# Antibody Fv variants against a Paracoccus TfoX N-terminal domain protein

The target was a TfoX N-terminal domain-containing protein from Paracoccus, possibly one domain of a longer chain.

Target sequence: MVRDPGLEQAIRDDLGDVPALSEKPMFGGLCFLSHGNMICAARQGGAMYRVGKPRYHDALALPGAAPMIHGGREKPGYVWLPDPQLSDDATRARLTGWALECVAALPPKE

Starting Fv: VH: QVQLVQSGAEVKKPGSSVKVSCKASGGNSNVSTVHWVRQAPGQGLEWIGRILPLFDLTNYNQKFKGRATITADKSTSTAYMELSSLRSEDTAVYYCARKDFGSGSIIEYWGQGTLVTVSS VL: QIQLTQSPSSLSASVGDRVTITCSASSSVDRTYWYQQKPGKAPKAWIYYTSNLQSGVPSRFSGSGSGTDYTLTISSLQPEDFATYYCQQNLQSPLTFGGGTKVEIK

Structure prediction before any mutation:
Amino acid sequence: MVRDPGLEQAIRDDLGDVPALSEKPMFGGLCFLSHGNMICAARQGGAMYRVGKPRYHDALALPGAAPMIHGGREKPGYVWLPDPQLSDDATRARLTGWALECVAALPPKE
Amino acid sequence: QVQLVQSGAEVKKPGSSVKVSCKASGGNSNVSTVHWVRQAPGQGLEWIGRILPLFDLTNYNQKFKGRATITADKSTSTAYMELSSLRSEDTAVYYCARKDFGSGSIIEYWGQGTLVTVSS
Amino acid sequence: QIQLTQSPSSLSASVGDRVTITCSASSSVDRTYWYQQKPGKAPKAWIYYTSNLQSGVPSRFSGSGSGTDYTLTISSLQPEDFATYYCQQNLQSPLTFGGGTKVEIK
Repeated sequence: MVRDPGLEQAIRDDLGDVPALSEKPMFGGLCFLSHGNMICAARQGGAMYRVGKPRYHDALALPGAAPMIHGGREKPGYVWLPDPQLSDDATRARLTGWALECVAALPPKE
Repeated sequence: QVQLVQSGAEVKKPGSSVKVSCKASGGNSNVSTVHWVRQAPGQGLEWIGRILPLFDLTNYNQKFKGRATITADKSTSTAYMELSSLRSEDTAVYYCARKDFGSGSIIEYWGQGTLVTVSS
Repeated sequence: QIQLTQSPSSLSASVGDRVTITCSASSSVDRTYWYQQKPGKAPKAWIYYTSNLQSGVPSRFSGSGSGTDYTLTISSLQPEDFATYYCQQNLQSPLTFGGGTKVEIK
């Protein structure tokens, strides 16, 4: 699939001071990680956020939010948000905050 | 909108310590970076350090390492900067400044400043 | 650490003038940030990520640059623009600011 440079830059702006921030091409787009743990990923059409299980149902209640489906199975703790809703700064900030809460609780990866 | 309200001005003697507070109201303080920056009279801006409370992470300008201590209390949305072994050259306005993740800016909000005067 | 050298340190200009302030880094940086400060006031975020205007900043302001050389430009100076402008880098700890450029009334 096709990368979305505009969305990628918006997410970089969101994540500015995140410790050990790195980027990796994955999932047909660009994945953003802290200490090797995925925070979110952007591609044409929207972004996936790793909010984790405790925030999962809160994240799904956001307008336009959808479960991530892989191999016919829902991936609990991963939420998809399409482009129209990603232009809302408040929604993006909420998903970013929940994803950072999730990642901050994880041990570093290599 | 986020507002940062700092504690009031202080007059200190050389060798003492000062602790400046910075209380946030409004906005989402769940994830943020709080920077401390000072400005001596007629001078430019000097970064002291920052805290990322969510990550339990602090970073200090080496110039202040050993004298500066930055902490945060998430329950009160308040950050603190303590500077010990004060000298006359520490006389400055001390600012807290904050970035919330997801907003796009690196430092969006500044407190009103706290004048710390060190004199004998 | 990365030092930022602003030029000029001060300038006098008239309303309507085009003003350019430079910020030169001692080693390459990926982006810069700019702040406006008026006397007796806290700095205000002005430009982030080199060229993006903070909300409420007039369109007469622009930022550009890459590598070691960055600029802030005011296309037509207005009375409210007389202030000191600081550039900043966040690539490498410690975070550093330029020495400031004071824009004064001619």

The site was mostly helical, spanning parts of target segments Q9–D14 and D89–A104, with the G16–P19 loop and strand residue S34. All structures and binding outcomes here were computed predictions, and none was measured. Binder residues are marked VH or VL and numbered sequentially along each chain. Each mutant was compared with the parent sequence, meaning the best design up to that point.

## CDR-H3 and the surrounding loops

I'd call VH K99->Y a loser for predicted binding. It exchanged a positive charge in CDR-H3 for a neutral aromatic ring. Neither the starting Fv nor the mutant was placed reliably on the target, so contacts could not explain the result.

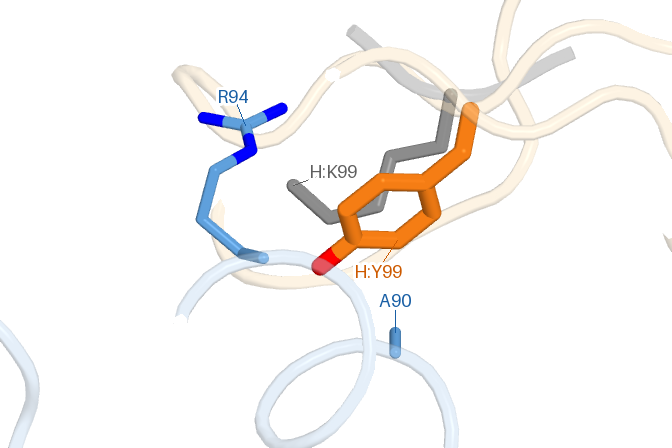
VH K99->Y near target A90 and R94, with the parent overlaid on the mutant pose, the old side chain gray, the new one orange and target residues blue. The close-ups each come from a single predicted structure, whose polar contacts are dashed; a bond that most other predictions lack is treated as absent in the text.

The VH G102->W mutant was predicted to bind less strongly than the parent sequence. The largest side chain replaced a flexible CDR-H3 glycine and may have restricted the loop, although the binding mode remained uncertain.

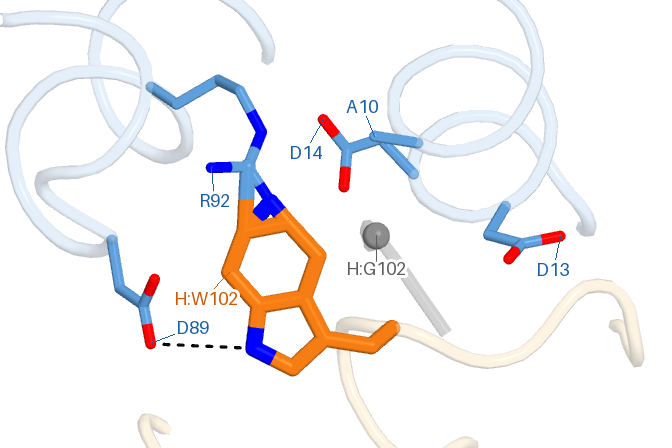
VH G102->W near target A10, D13, D14, D89 and R92, with the parent overlaid.

VH T33->D + VH L54->N seemed to diminish predicted affinity. The pair added a negative charge to CDR-H1 and made a hydrophobic CDR-H2 position polar. There were no dependable contacts to inspect, and the two effects could not be separated.

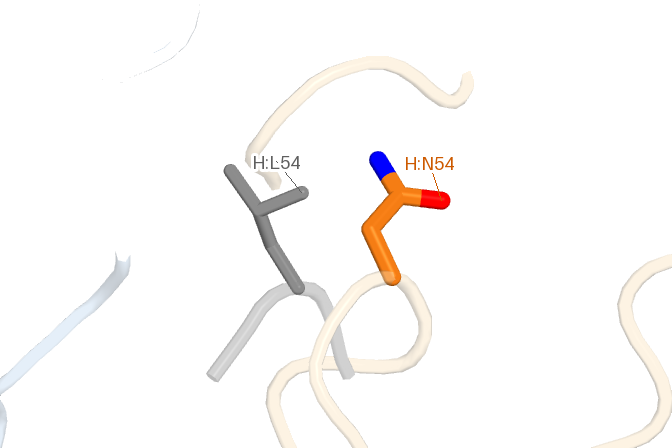
VH L54->N with the parent overlaid and no target residue close enough to draw.

I'd count VH G102->L as a loss for modelled binding. The pose was again unresolved, but leucine's setback suggested that the difficulty here went beyond tryptophan's ring.

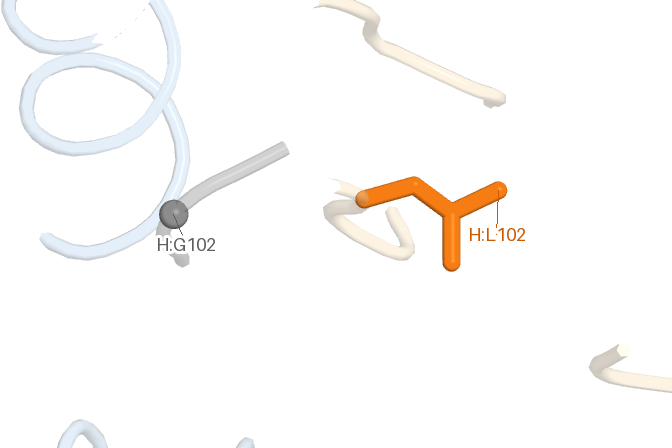
VH G102->L with the parent overlaid and no target residue within drawing range.

With VH L52->G + VL Y49->T, computed binding was weaker than the parent's. Both substitutions removed bulk that could serve for packing, in CDR-H2 and CDR-L2 respectively. Neither could be blamed individually, and no trustworthy interface emerged.

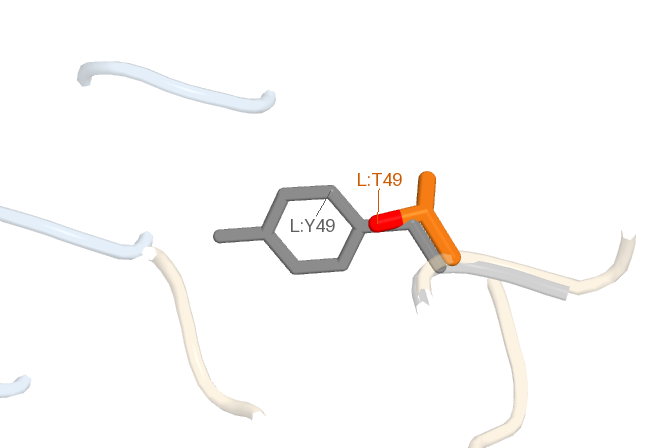
VL Y49->T with the parent overlaid and no target residue near enough to show.

VH K99->H appeared to lower modelled affinity. Histidine, like tyrosine, lacks lysine's flexible reach and dependable positive charge. That may have mattered against an acidic site, though the placement was too uncertain to confirm it.

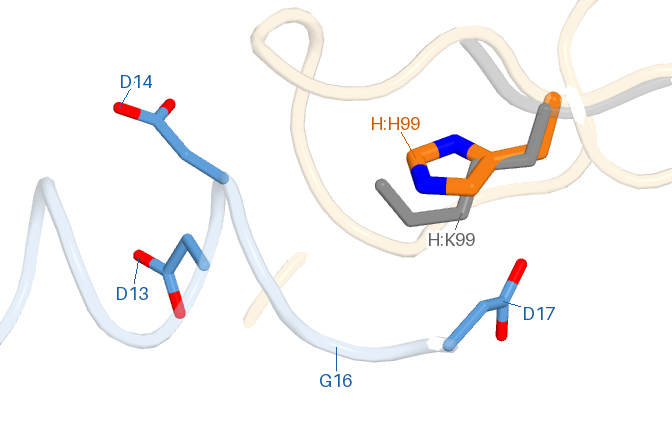
VH K99->H near target D13, D14, G16 and D17.

I'd rate VH H35->R a predicted loser. It put a long cationic side chain at the end of CDR-H1 without settling the pose. Extra positive charge alone was apparently not enough.

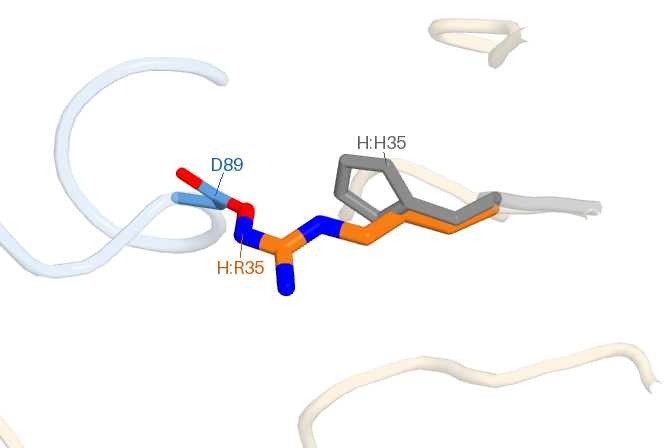
VH H35->R near target D89, with the parent overlaid.

The VL Y49->E mutant was expected to bind less tightly than the parent sequence. Losing the aromatic ring or bringing a carboxylate toward the target's aspartates could have been responsible, but no reliable contacts distinguished these explanations.

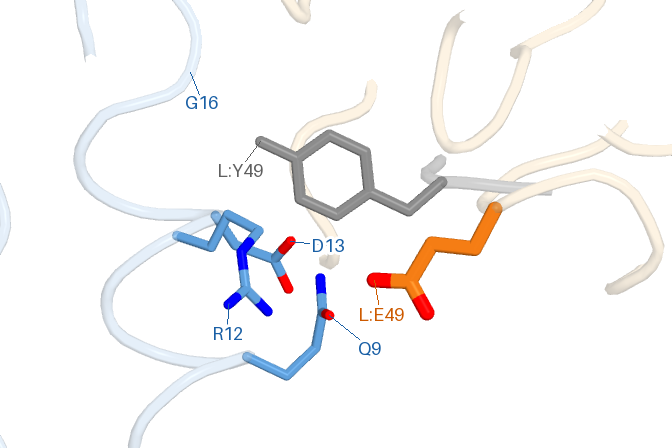
VL Y49->E near target Q9, R12, D13 and G16.

VH G102->F seemed to reduce computed affinity. The complex stayed poorly defined, and phenylalanine joined tryptophan and leucine in suggesting that bulk did not suit this position.

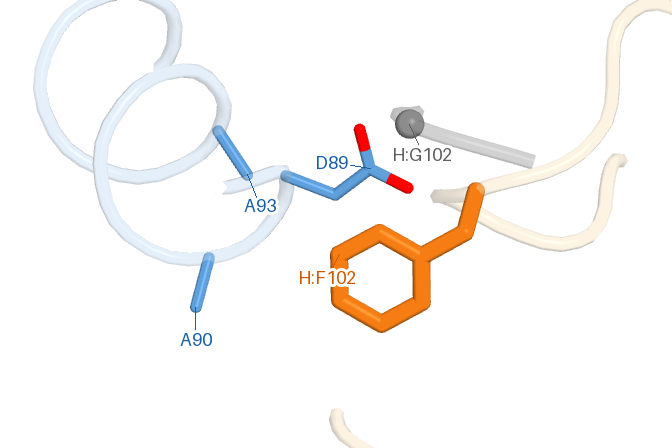
VH G102->F near target D89, A90 and A93, with the parent overlaid.

## CDR-H2 and the middle of CDR-H3

I'd call VH L52->Y + VH F101->L a step down in predicted binding. CDR-H2 gained an aromatic ring while CDR-H3 lost one. With both changed together and no credible pose, the cause remained open.

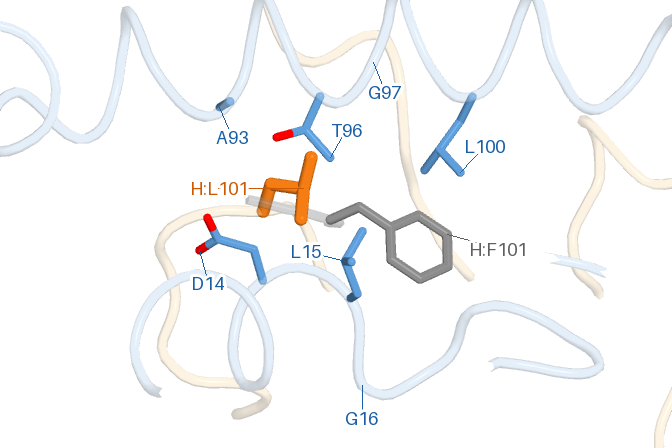
VH F101->L near target D14, L15, G16, A93, T96, G97 and L100.

For VH F101->Y, modelled binding was weaker than the parent's. The substitution only added a hydroxyl to the ring, and the uncertain structures offered no explanation. The starting Fv was therefore still the parent sequence.

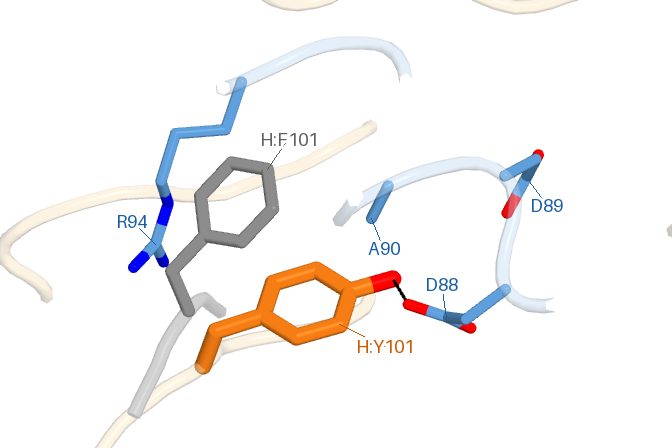
VH F101->Y near target D88, D89, A90 and R94, with the parent overlaid.

VH F101->P + VH G104->H seemed to enhance predicted affinity, and both substitutions were carried forward. The previously ill-defined complex now had a clear pose. VH P101 rested against target T96, while VH H104 packed against target D89 and hydrogen-bonded to it. Proline may have stiffened CDR-H3 in a useful shape, and histidine offered a polar side chain where glycine had none. Neither was tested alone, so the credit belonged to the pair.

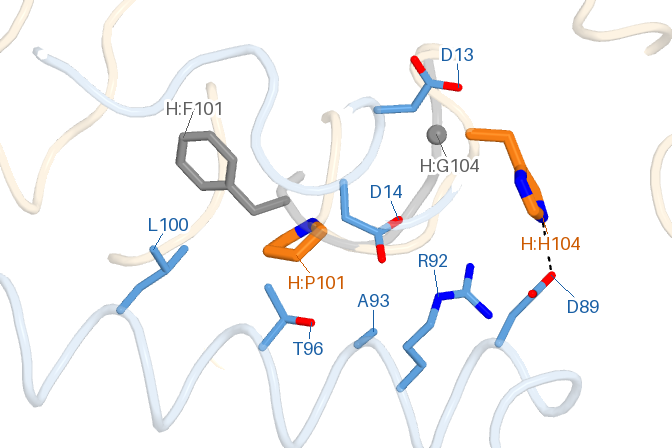
VH F101->P + VH G104->H near target D13, D14, D89, R92, A93, T96 and L100.

I'd call VH L54->V a winner for predicted binding by a wide margin, and it entered the parent sequence. Leucine had contacted target L100 and A104, whereas valine touched only A104. Elsewhere, VH P101 gained packing against target A93, and the VH G102 backbone lost a hydrogen bond to target R92. The shorter hydrophobic side chain may have let the Fv settle better along the helix, but these mixed changes did not readily explain so large a gain.

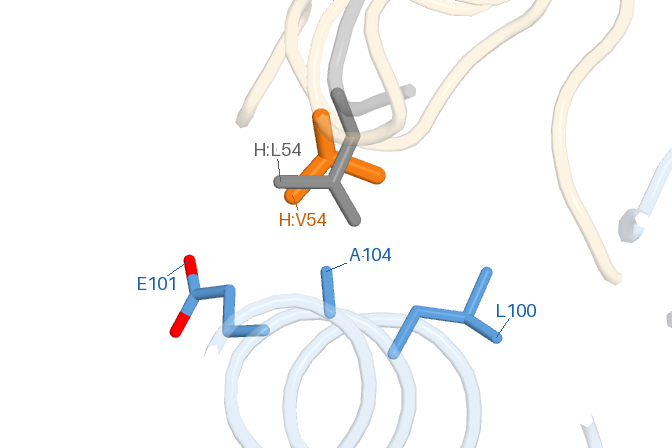
VH L54->V near target L100, E101 and A104.

## The target's D13–P19 stretch

The VH G102->N mutant was predicted to bind far less strongly than the parent sequence. The glycine backbone had hydrogen-bonded to target D14, and with asparagine the Fv could no longer be placed reliably. Since polar, aliphatic and aromatic replacements had all fared worse, the position probably needed glycine's small size or backbone freedom.

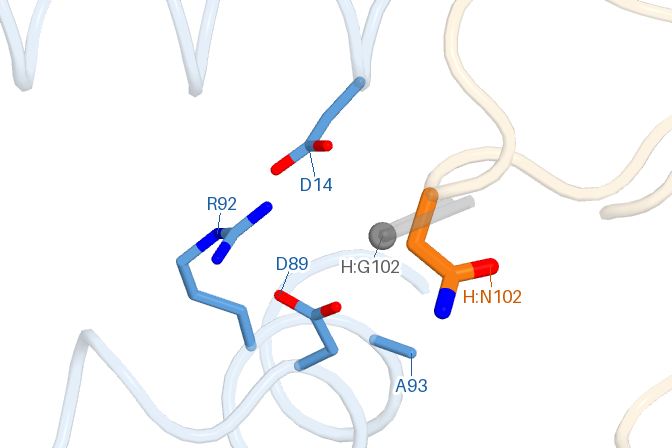
VH G102->N near target D14, D89, R92 and A93.

VH T33->N appeared to diminish modelled affinity sharply. Threonine had both packed against and hydrogen-bonded to target D17, whereas the mutant had no well-defined pose. Asparagine can also donate hydrogen bonds, so the fit likely depended on threonine's branched shape and the position of its hydroxyl.

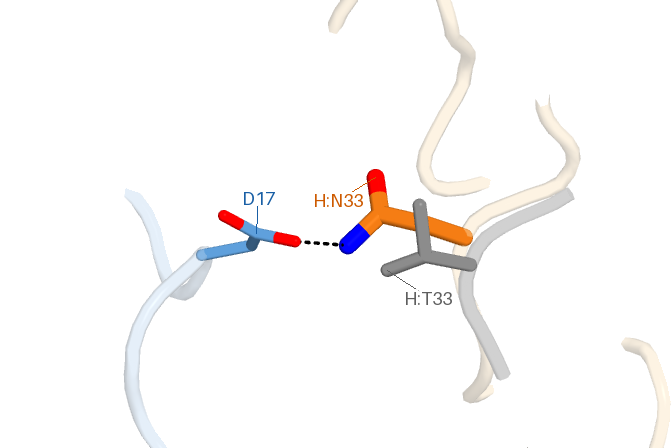
VH T33->N beside target D17.

I'd call VH S105->G roughly neutral for predicted binding, and the parent sequence kept its serine. This CDR-H3 residue had hydrogen-bonded to the backbone of target D13, while glycine only grazed that residue. The bond apparently contributed little overall, or added flexibility offset its loss.

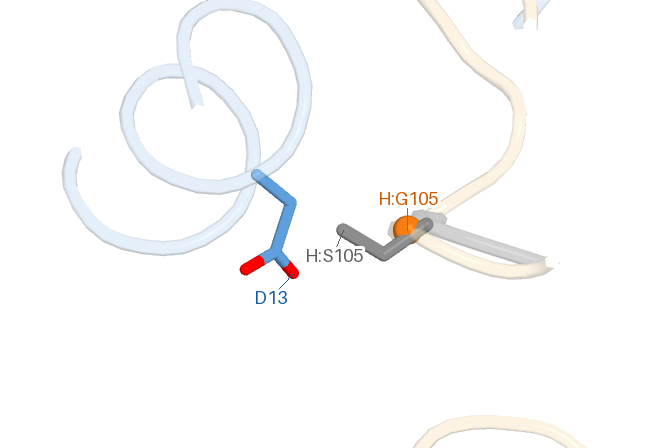
VH S105->G beside target D13.

The VH L57->S mutant was computed to bind far more strongly than the parent sequence, and the substitution was kept. Serine lay against target P19, as leucine had, and the new contacts arose elsewhere. VH L52 met target V18, VH F55 met target S34, and VH S105 gained a hydrogen bond to target D13. A smaller residue may have allowed the rest of CDR-H2 to sit closer.

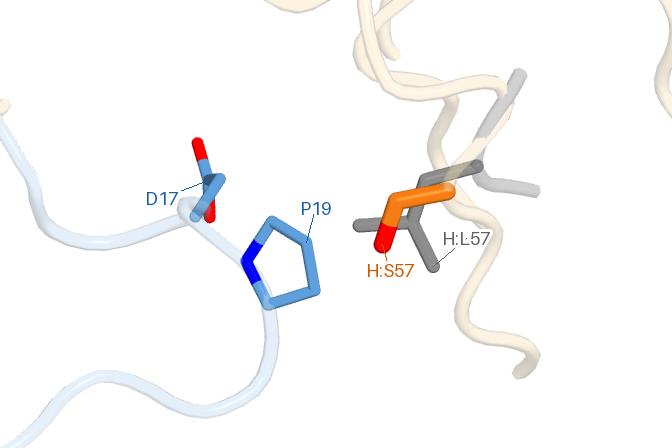
VH L57->S near target D17 and P19.

## The whole interface

The best design combined VH L54->V + VH L57->S + VH F101->P + VH G104->H. Its predicted binding was far better than that of the starting Fv, and its interface was modelled with confidence.

Final Fv: VH: QVQLVQSGAEVKKPGSSVKVSCKASGGNSNVSTVHWVRQAPGQGLEWIGRILPVFDSTNYNQKFKGRATITADKSTSTAYMELSSLRSEDTAVYYCARKDPGSHSIIEYWGQGTLVTVSS VL: QIQLTQSPSSLSASVGDRVTITCSASSSVDRTYWYQQKPGKAPKAWIYYTSNLQSGVPSRFSGSGSGTDYTLTISSLQPEDFATYYCQQNLQSPLTFGGGTKVEIK

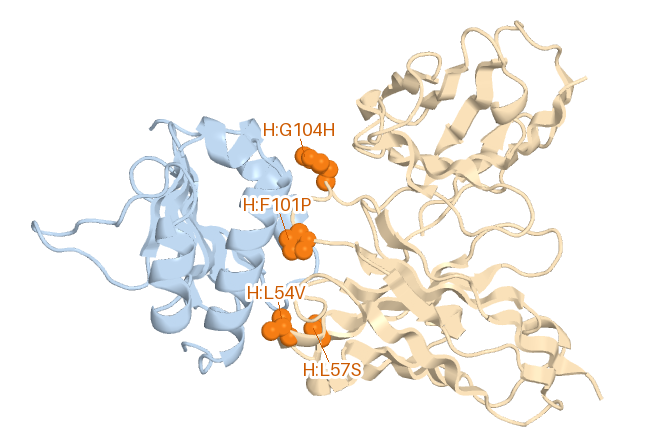
The final complex, with the target pale blue, the binder pale orange and side chains that differ from the start as orange spheres.

The predictions favored positive charges and hydrogen-bond donors facing the target's acidic residues. Target D17 formed salt bridges with VH R50 and VH K99 and a hydrogen bond with VH T33. Target D13 formed a salt bridge with VL R31 and hydrogen bonds with VL Y49 and VH S105. Further hydrogen bonds joined VH H104 to target D89, VH N28 to target E101, and the VH G102 backbone to target D14.

The nonpolar surface was matched by hydrophobic side chains. VH F55 covered target V18, P19, L100, V103 and A104, supported by VH V31 and VH L52, though none of these binder residues was varied alone. Around them, the predictions preferred compact residues: valine at VH 54, serine at VH 57, and proline at VH 101 when paired with histidine at VH 104.

The modelled results argued against adding a side chain at VH G102, giving up the charge at VH K99, replacing VH T33, putting arginine at VH 35 or making VL Y49 acidic. Overall, they favored keeping the aspartates' polar partners intact while limiting bulk on either side of VH F55.